Target, the thiamine biosynthesis protein ThiS from Aliiroseovarius: MNVIVNGKACDVSARTLADLMEELNFTSPFVATALNAEFIARELRADMWLVDGDQVEILAPMKGG

Starting minibinder: MSEKELEIALKEFKEFIDLLIEMYDGEIKDVFKEFKDALEEIMDEFEELEKKGKLNKERLKKIRKGLRKLIRRFVKFIRKHLDEDEKKQ

All structures and binding effects described here come from computation, not from measurement.

## Variant 1: E12→F

The edit E12→F, in the binder's first helix, is computed to be strongly unfavorable. The glutamate lies against target F39, A41 and R42 and hydrogen-bonds to the R42 backbone. Phenylalanine keeps F39 and A41 and reaches target A32, but loses R42. This site probably suits a flexible, charged side chain better than a rigid ring. The starting design remains the baseline.

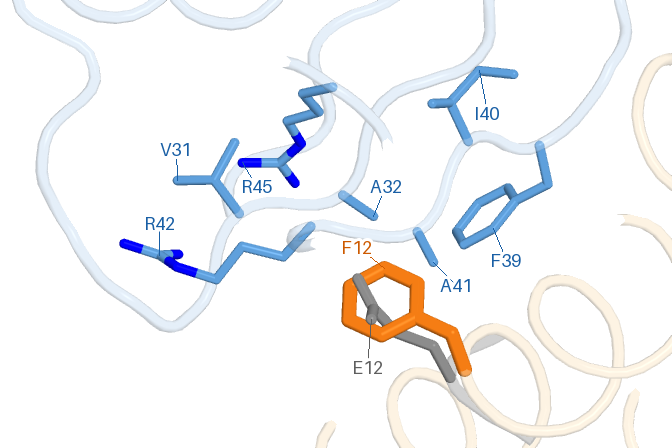
E12→F beside target F39, A41 and R42, with the old side chain in gray, the new one in orange and target residues in blue. Here and below, any dashes link polar atoms that lie close in one sampled model; the text goes by what most predictions agree on, which may be fewer bonds.

## Variant 2: F13→W and R79→H

Together, F13→W and R79→H rank worse than the baseline. In helix 1, tryptophan keeps the phenylalanine's contact with target F39, spreads onto A32, T33 and L59, and hydrogen-bonds to the T33 backbone. In helix 3, histidine touches target N6 but replaces the arginine's salt bridge to target E57 with a hydrogen bond. The lost charge pair may outweigh the added packing, though this variant cannot separate the edits. Neither is kept.

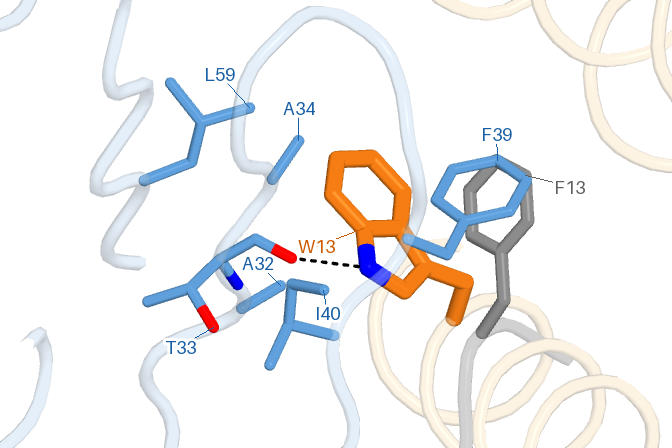
F13→W among target A32, T33, F39 and L59.

## Variant 3: L67→Q and I71→M

With L67→Q and I71→M, both in helix 3, the modelled interface improves. L67 has no stable partner on the target, whereas glutamine hydrogen-bonds to the backbone of target F39. Methionine keeps the isoleucine's contacts with target A37 and F39 and exchanges E38 for A34. The gain could come from satisfying a backbone polar group, from the fit of a more pliable hydrophobic chain, or from both. The pair enters the baseline.

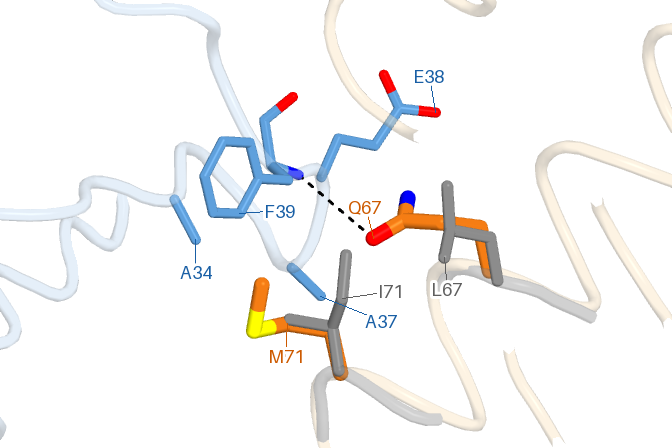
L67→Q and I71→M with target A34, A37, E38 and F39.

## Variant 4: K87→D

K87→D, in the binder's C-terminal tail, leaves the ranking about the same. Neither lysine nor aspartate makes a lasting contact with the target, which may be why reversing the charge matters so little. The baseline keeps K87.

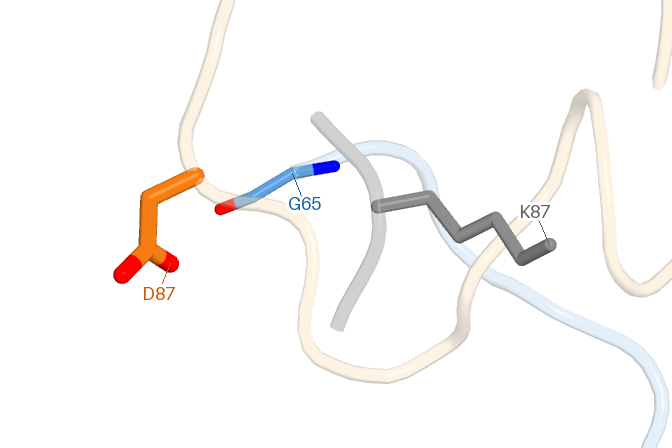
K87→D near target G65, with the old binder overlaid on the new pose.

## Variant 5: A9→L and L19→F

The helix 1 edits A9→L and L19→F bring a large predicted loss. Leucine at position 9 meets target F39, as alanine does. Phenylalanine at 19 stays against target F30 but trades P61 for M62, while binder Y24 loses its hydrogen bond to the M62 backbone. Both edits add bulk where the proteins already touch, so crowding at either site is plausible. Both are dropped.

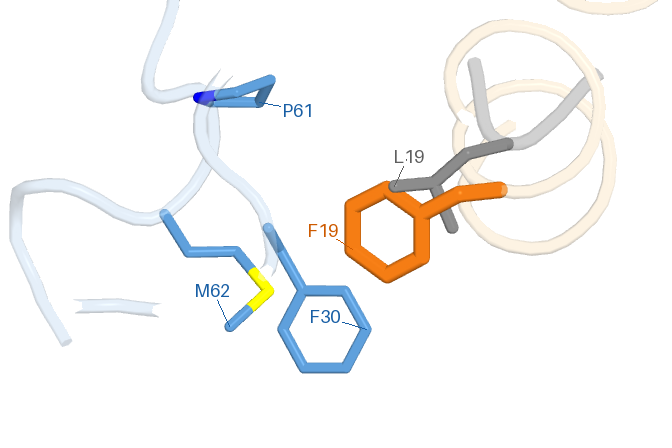
L19→F next to target F30, P61 and M62.

## Variant 6: E12→K and E86→A

Combining E12→K with E86→A is computed to be roughly neutral. In the baseline, E12 forms a salt bridge and a backbone hydrogen bond with target R42, but sits near the like charge of target E43. Lysine gives up R42 and pairs with E43, still resting against F39 and A41. Tail position 86 has no steady contact before or after. With opposite charges side by side, the target seems to offer a partner for either sign at position 12, and the backbone bond appears dispensable. The baseline is unchanged.

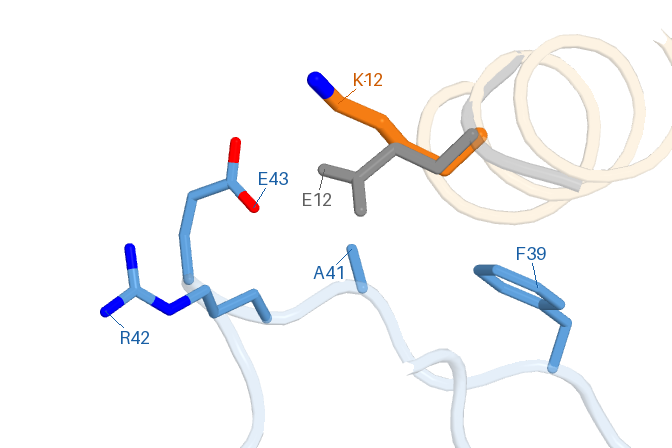
E12→K with target F39, A41, R42 and E43.

## Variant 7: F13→W

On its own, F13→W ranks level with the baseline and is not adopted. Tryptophan here touches only target F39, like phenylalanine, while binder R79 gains a hydrogen bond to the backbone of target I58. This casts suspicion on R79→H in variant 2, although both the baseline and the tryptophan's contacts differ between the two cases.

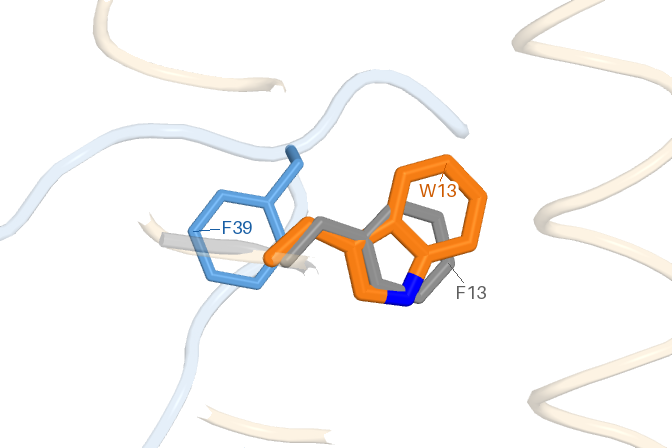
F13→W against target F39.

## Variant 8: F13→W and Y24→F

Pairing F13→W with Y24→F gives no clear predicted gain or loss. Position 13 again retains target F39. In the loop after helix 1, removing the tyrosine hydroxyl removes the hydrogen bond to the backbone of target M62, and binder L19 also parts from target P61. That hydrogen bond therefore seems to contribute little. Neither edit is carried forward.

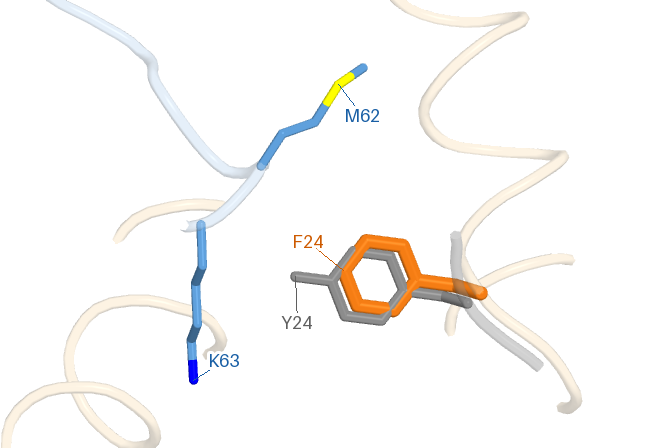
Y24→F near target M62 and K63.

## Variant 9: E12→Y and R68→K

With E12→Y and R68→K, the modelled interface deteriorates sharply. Tyrosine keeps target F39 and A41 but forfeits the glutamate's salt bridge and hydrogen bond to R42. In helix 3, lysine still lies along target A37 and E38, yet lacks the arginine's salt bridge to E38: conserving a charge need not conserve its pairing. Either edit could be responsible, though variant 1 already argues against a ring at position 12. The baseline stands.

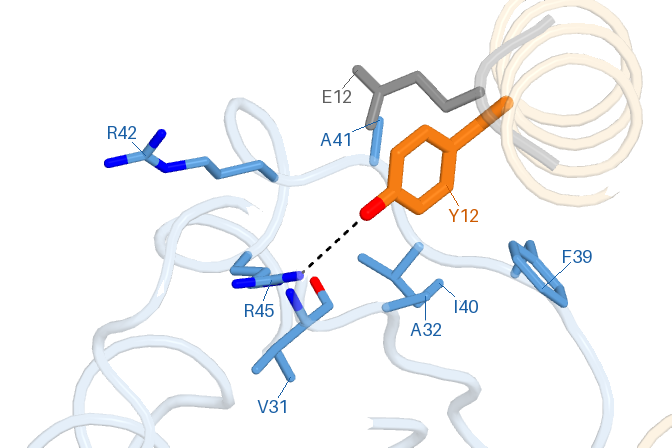
E12→Y beside target F39, A41 and R42.

## Variant 10: K88→L

The tail edit K88→L ranks better and joins the baseline. Neither side chain holds a steady contact with the target. Elsewhere, binder L20 loses touch with target P61, and binder Y24 loses its bond to the target M62 backbone. The contacts do not explain this predicted gain.

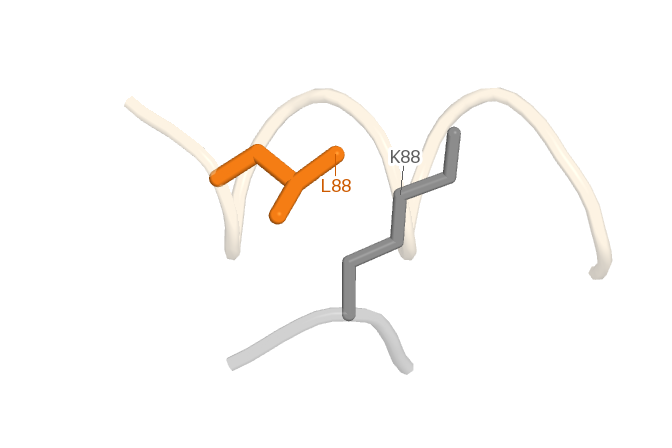
K88→L, with the old binder overlaid on the new pose and no target residue near enough to draw.

## Variant 11: R59→A

R59→A makes no appreciable difference to the ranking. This helix 3 position does not engage the target as either arginine or alanine, so trimming it presumably takes nothing from the interface. The binder retains R59.

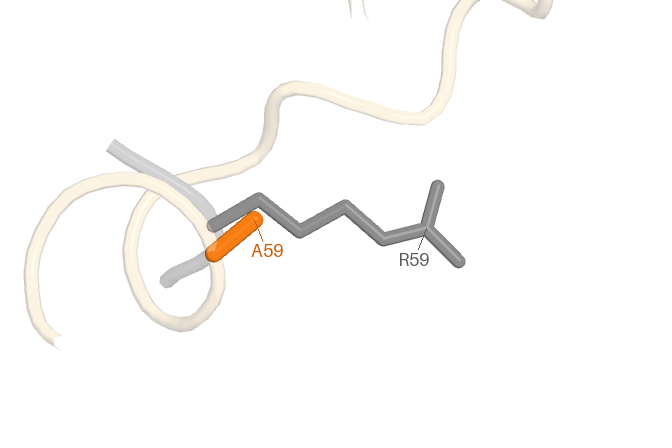
R59→A, with no target residue close enough to show.

## Variant 12: K87→D

K87→D, now next to the binder's L88, is computed to be about neutral. The lysine has no regular partner, and the aspartate only grazes target K63. Their charges are complementary, but such a marginal encounter probably adds little. The edit is set aside.

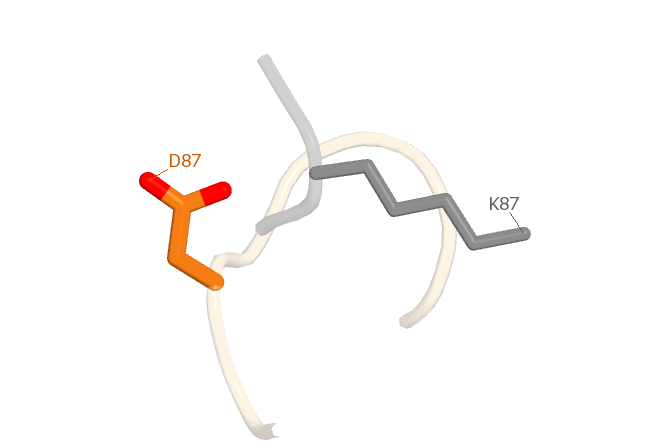
K87→D, with the old binder superimposed on the new pose and no target residue within drawing range.

## Variant 13: Q67→Y

Q67→Y produces a large predicted loss and is discarded. Tyrosine preserves the glutamine's hydrogen bond to the target F39 backbone, while its packing shifts from E38 to F39. Along helix 1, binder I8 loses target A41, and binder L20 replaces L19 against target P61. Since the bond survives, the cost may lie in how the long aromatic side chain alters the seating of the helices.

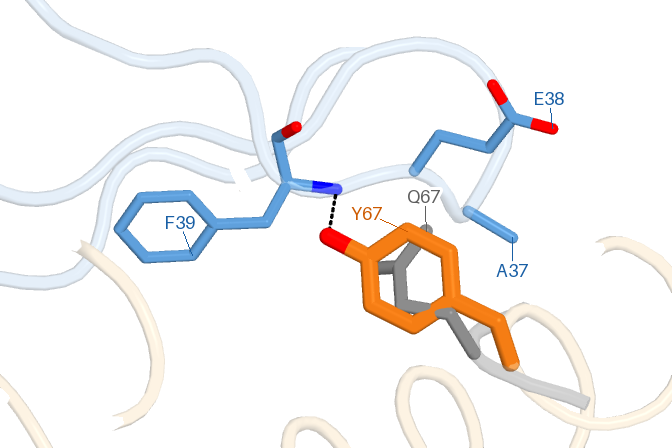
Q67→Y with target A37, E38 and F39.

## Variant 14: Q67→H

With Q67→H, the modelled interface holds about level. Histidine keeps the bond to the target F39 backbone and touches both E38 and F39. Binder Y24 gains target K63, while binder R68 loses its salt bridge to E38. Binder I8 and L19 lose the same contacts as with tyrosine, so those losses alone cannot account for variant 13. The smaller polar ring may simply be easier to accommodate. Q67 stays in the baseline.

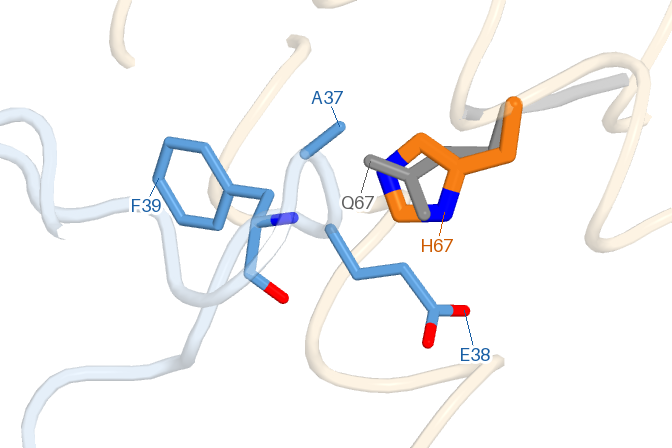
Q67→H alongside target A37, E38 and F39.

## Variant 15: E12→F and M71→W

The variant carrying E12→F and M71→W ranks far worse. Phenylalanine again loses the bond to the target R42 backbone. Tryptophan retains the methionine's contacts with target A34, A37 and F39, extends to L59 and hydrogen-bonds to E57. Meanwhile, binder V75 and R79 lose their contact and salt bridge, respectively, with E57. E12→F alone is strongly unfavorable in variant 1, so the tryptophan's own effect is uncertain. Neither edit is kept.

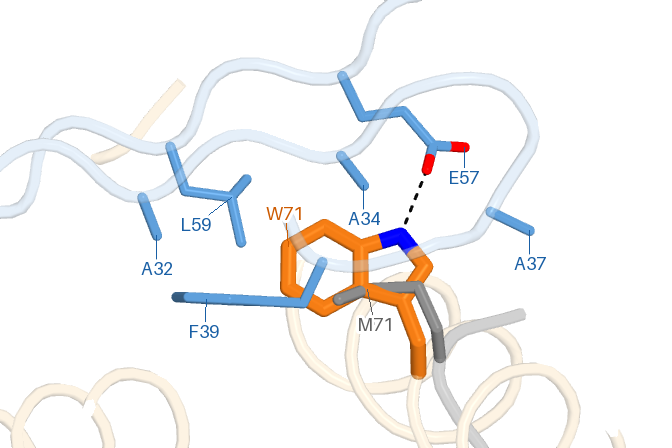
M71→W among target A34, A37, F39, E57 and L59.

## Variant 16: E86→F

E86→F is computed to be favorable. The glutamate has no settled contact, whereas phenylalanine rests on target L59, A60 and P61. Its neighbors engage too: binder D85 forms a main-chain hydrogen bond with target M62, and binder K87 bonds to the backbone of target N25. Binder Q67 exchanges its contact with target E38 for a bond to the A37 backbone.

The ring likely anchors the tail on a hydrophobic patch. E86→A, part of the neutral variant 6, makes no such contact, suggesting that removing the charge is not enough. F86 becomes part of the baseline.

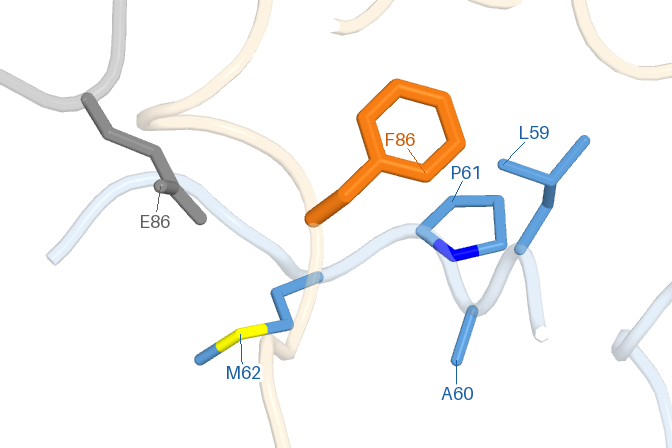
E86→F with target L59, A60, P61 and M62, with the old binder overlaid on the new pose.

## Variant 17: Q67→R and Q89→M

Q67→R together with Q89→M gives a predicted loss. Arginine swaps the glutamine's bonds to the target A37 and F39 backbone for a salt bridge with target E38, while binder R64 loses its own bridge to that residue. At the binder's terminus, glutamine touches only target K8, and methionine adds V5, C10, L24 and F26. Arginine may be sacrificing backbone bonds merely to take over a neighbor's partner, but the edits are not tested apart. Both are dropped.

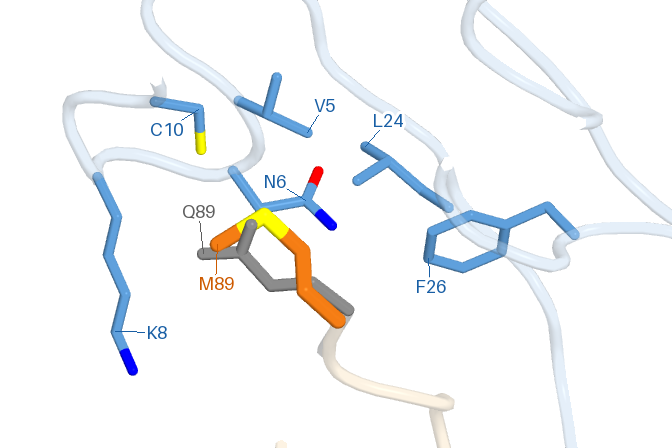
Q89→M among target V5, K8, C10, L24 and F26.

## Variant 18: I8→L

I8→L, in helix 1, ranks about the same as the baseline. Leucine keeps the isoleucine's contact with target A41 and adds E43. Elsewhere, binder E12 and I78 lose packing against target R42 and L59, respectively, and binder Q67 loses its bond to target A37. These shifts may offset one another, and I8 is retained.

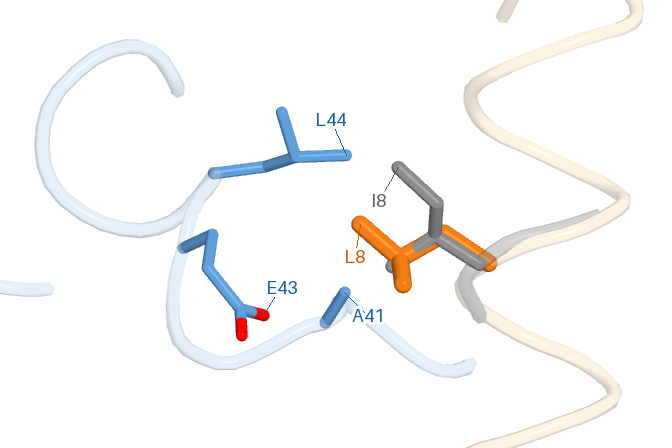
I8→L near target A41, E43 and L44.

## The resulting design

The best design carries L67→Q, I71→M, E86→F and K88→L, and it ranks far better than the start, with a confidently predicted interface.

Its sequence: MSEKELEIALKEFKEFIDLLIEMYDGEIKDVFKEFKDALEEIMDEFEELEKKGKLNKERLKKIRKGQRKLMRRFVKFIRKHLDEDFKLQ

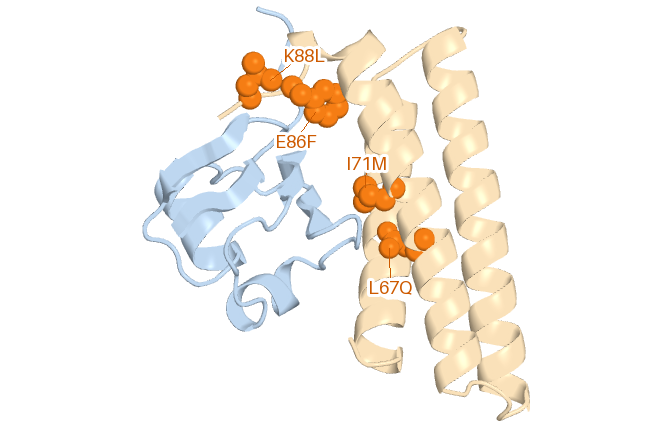
The whole final complex, with the target in pale blue, the binder in pale orange and side chains that differ from the start as orange spheres.

## What this target wants from a binder

The predictions favor a binder that covers two hydrophobic areas of ThiS. Around target F39, the preferred design places a small A9, an aromatic F13 and a flexible M71. Around target L59 and P61, it uses F16, M23, F74 and I78, joined by a tail phenylalanine at 86, the clearest case of a single edit whose new contacts match a predicted gain. Leucine is also favored over lysine at binder position 88, for no evident structural reason.

Polar side chains border these areas. Binder position 67 suits a moderately sized hydrogen-bonding residue, glutamine or histidine, facing the target F39 backbone. Position 12 appears to need a flexible, charged residue of either sign beside target R42 and E43. Binder arginines 64 and 68 pair with target E38, and arginine 79 with target E57. Variants replacing R68 or R79 rank worse, though each carries a second edit.

The predictions most clearly disfavor an aromatic ring at binder position 12 and tyrosine at 67. With less certainty, because the edits come in pairs, they also argue against arginine at 67 and against enlarging positions 9 and 19 together. Extra contact alone is a poor guide, since several variants that reach more of the target while losing established polar interactions rank worse.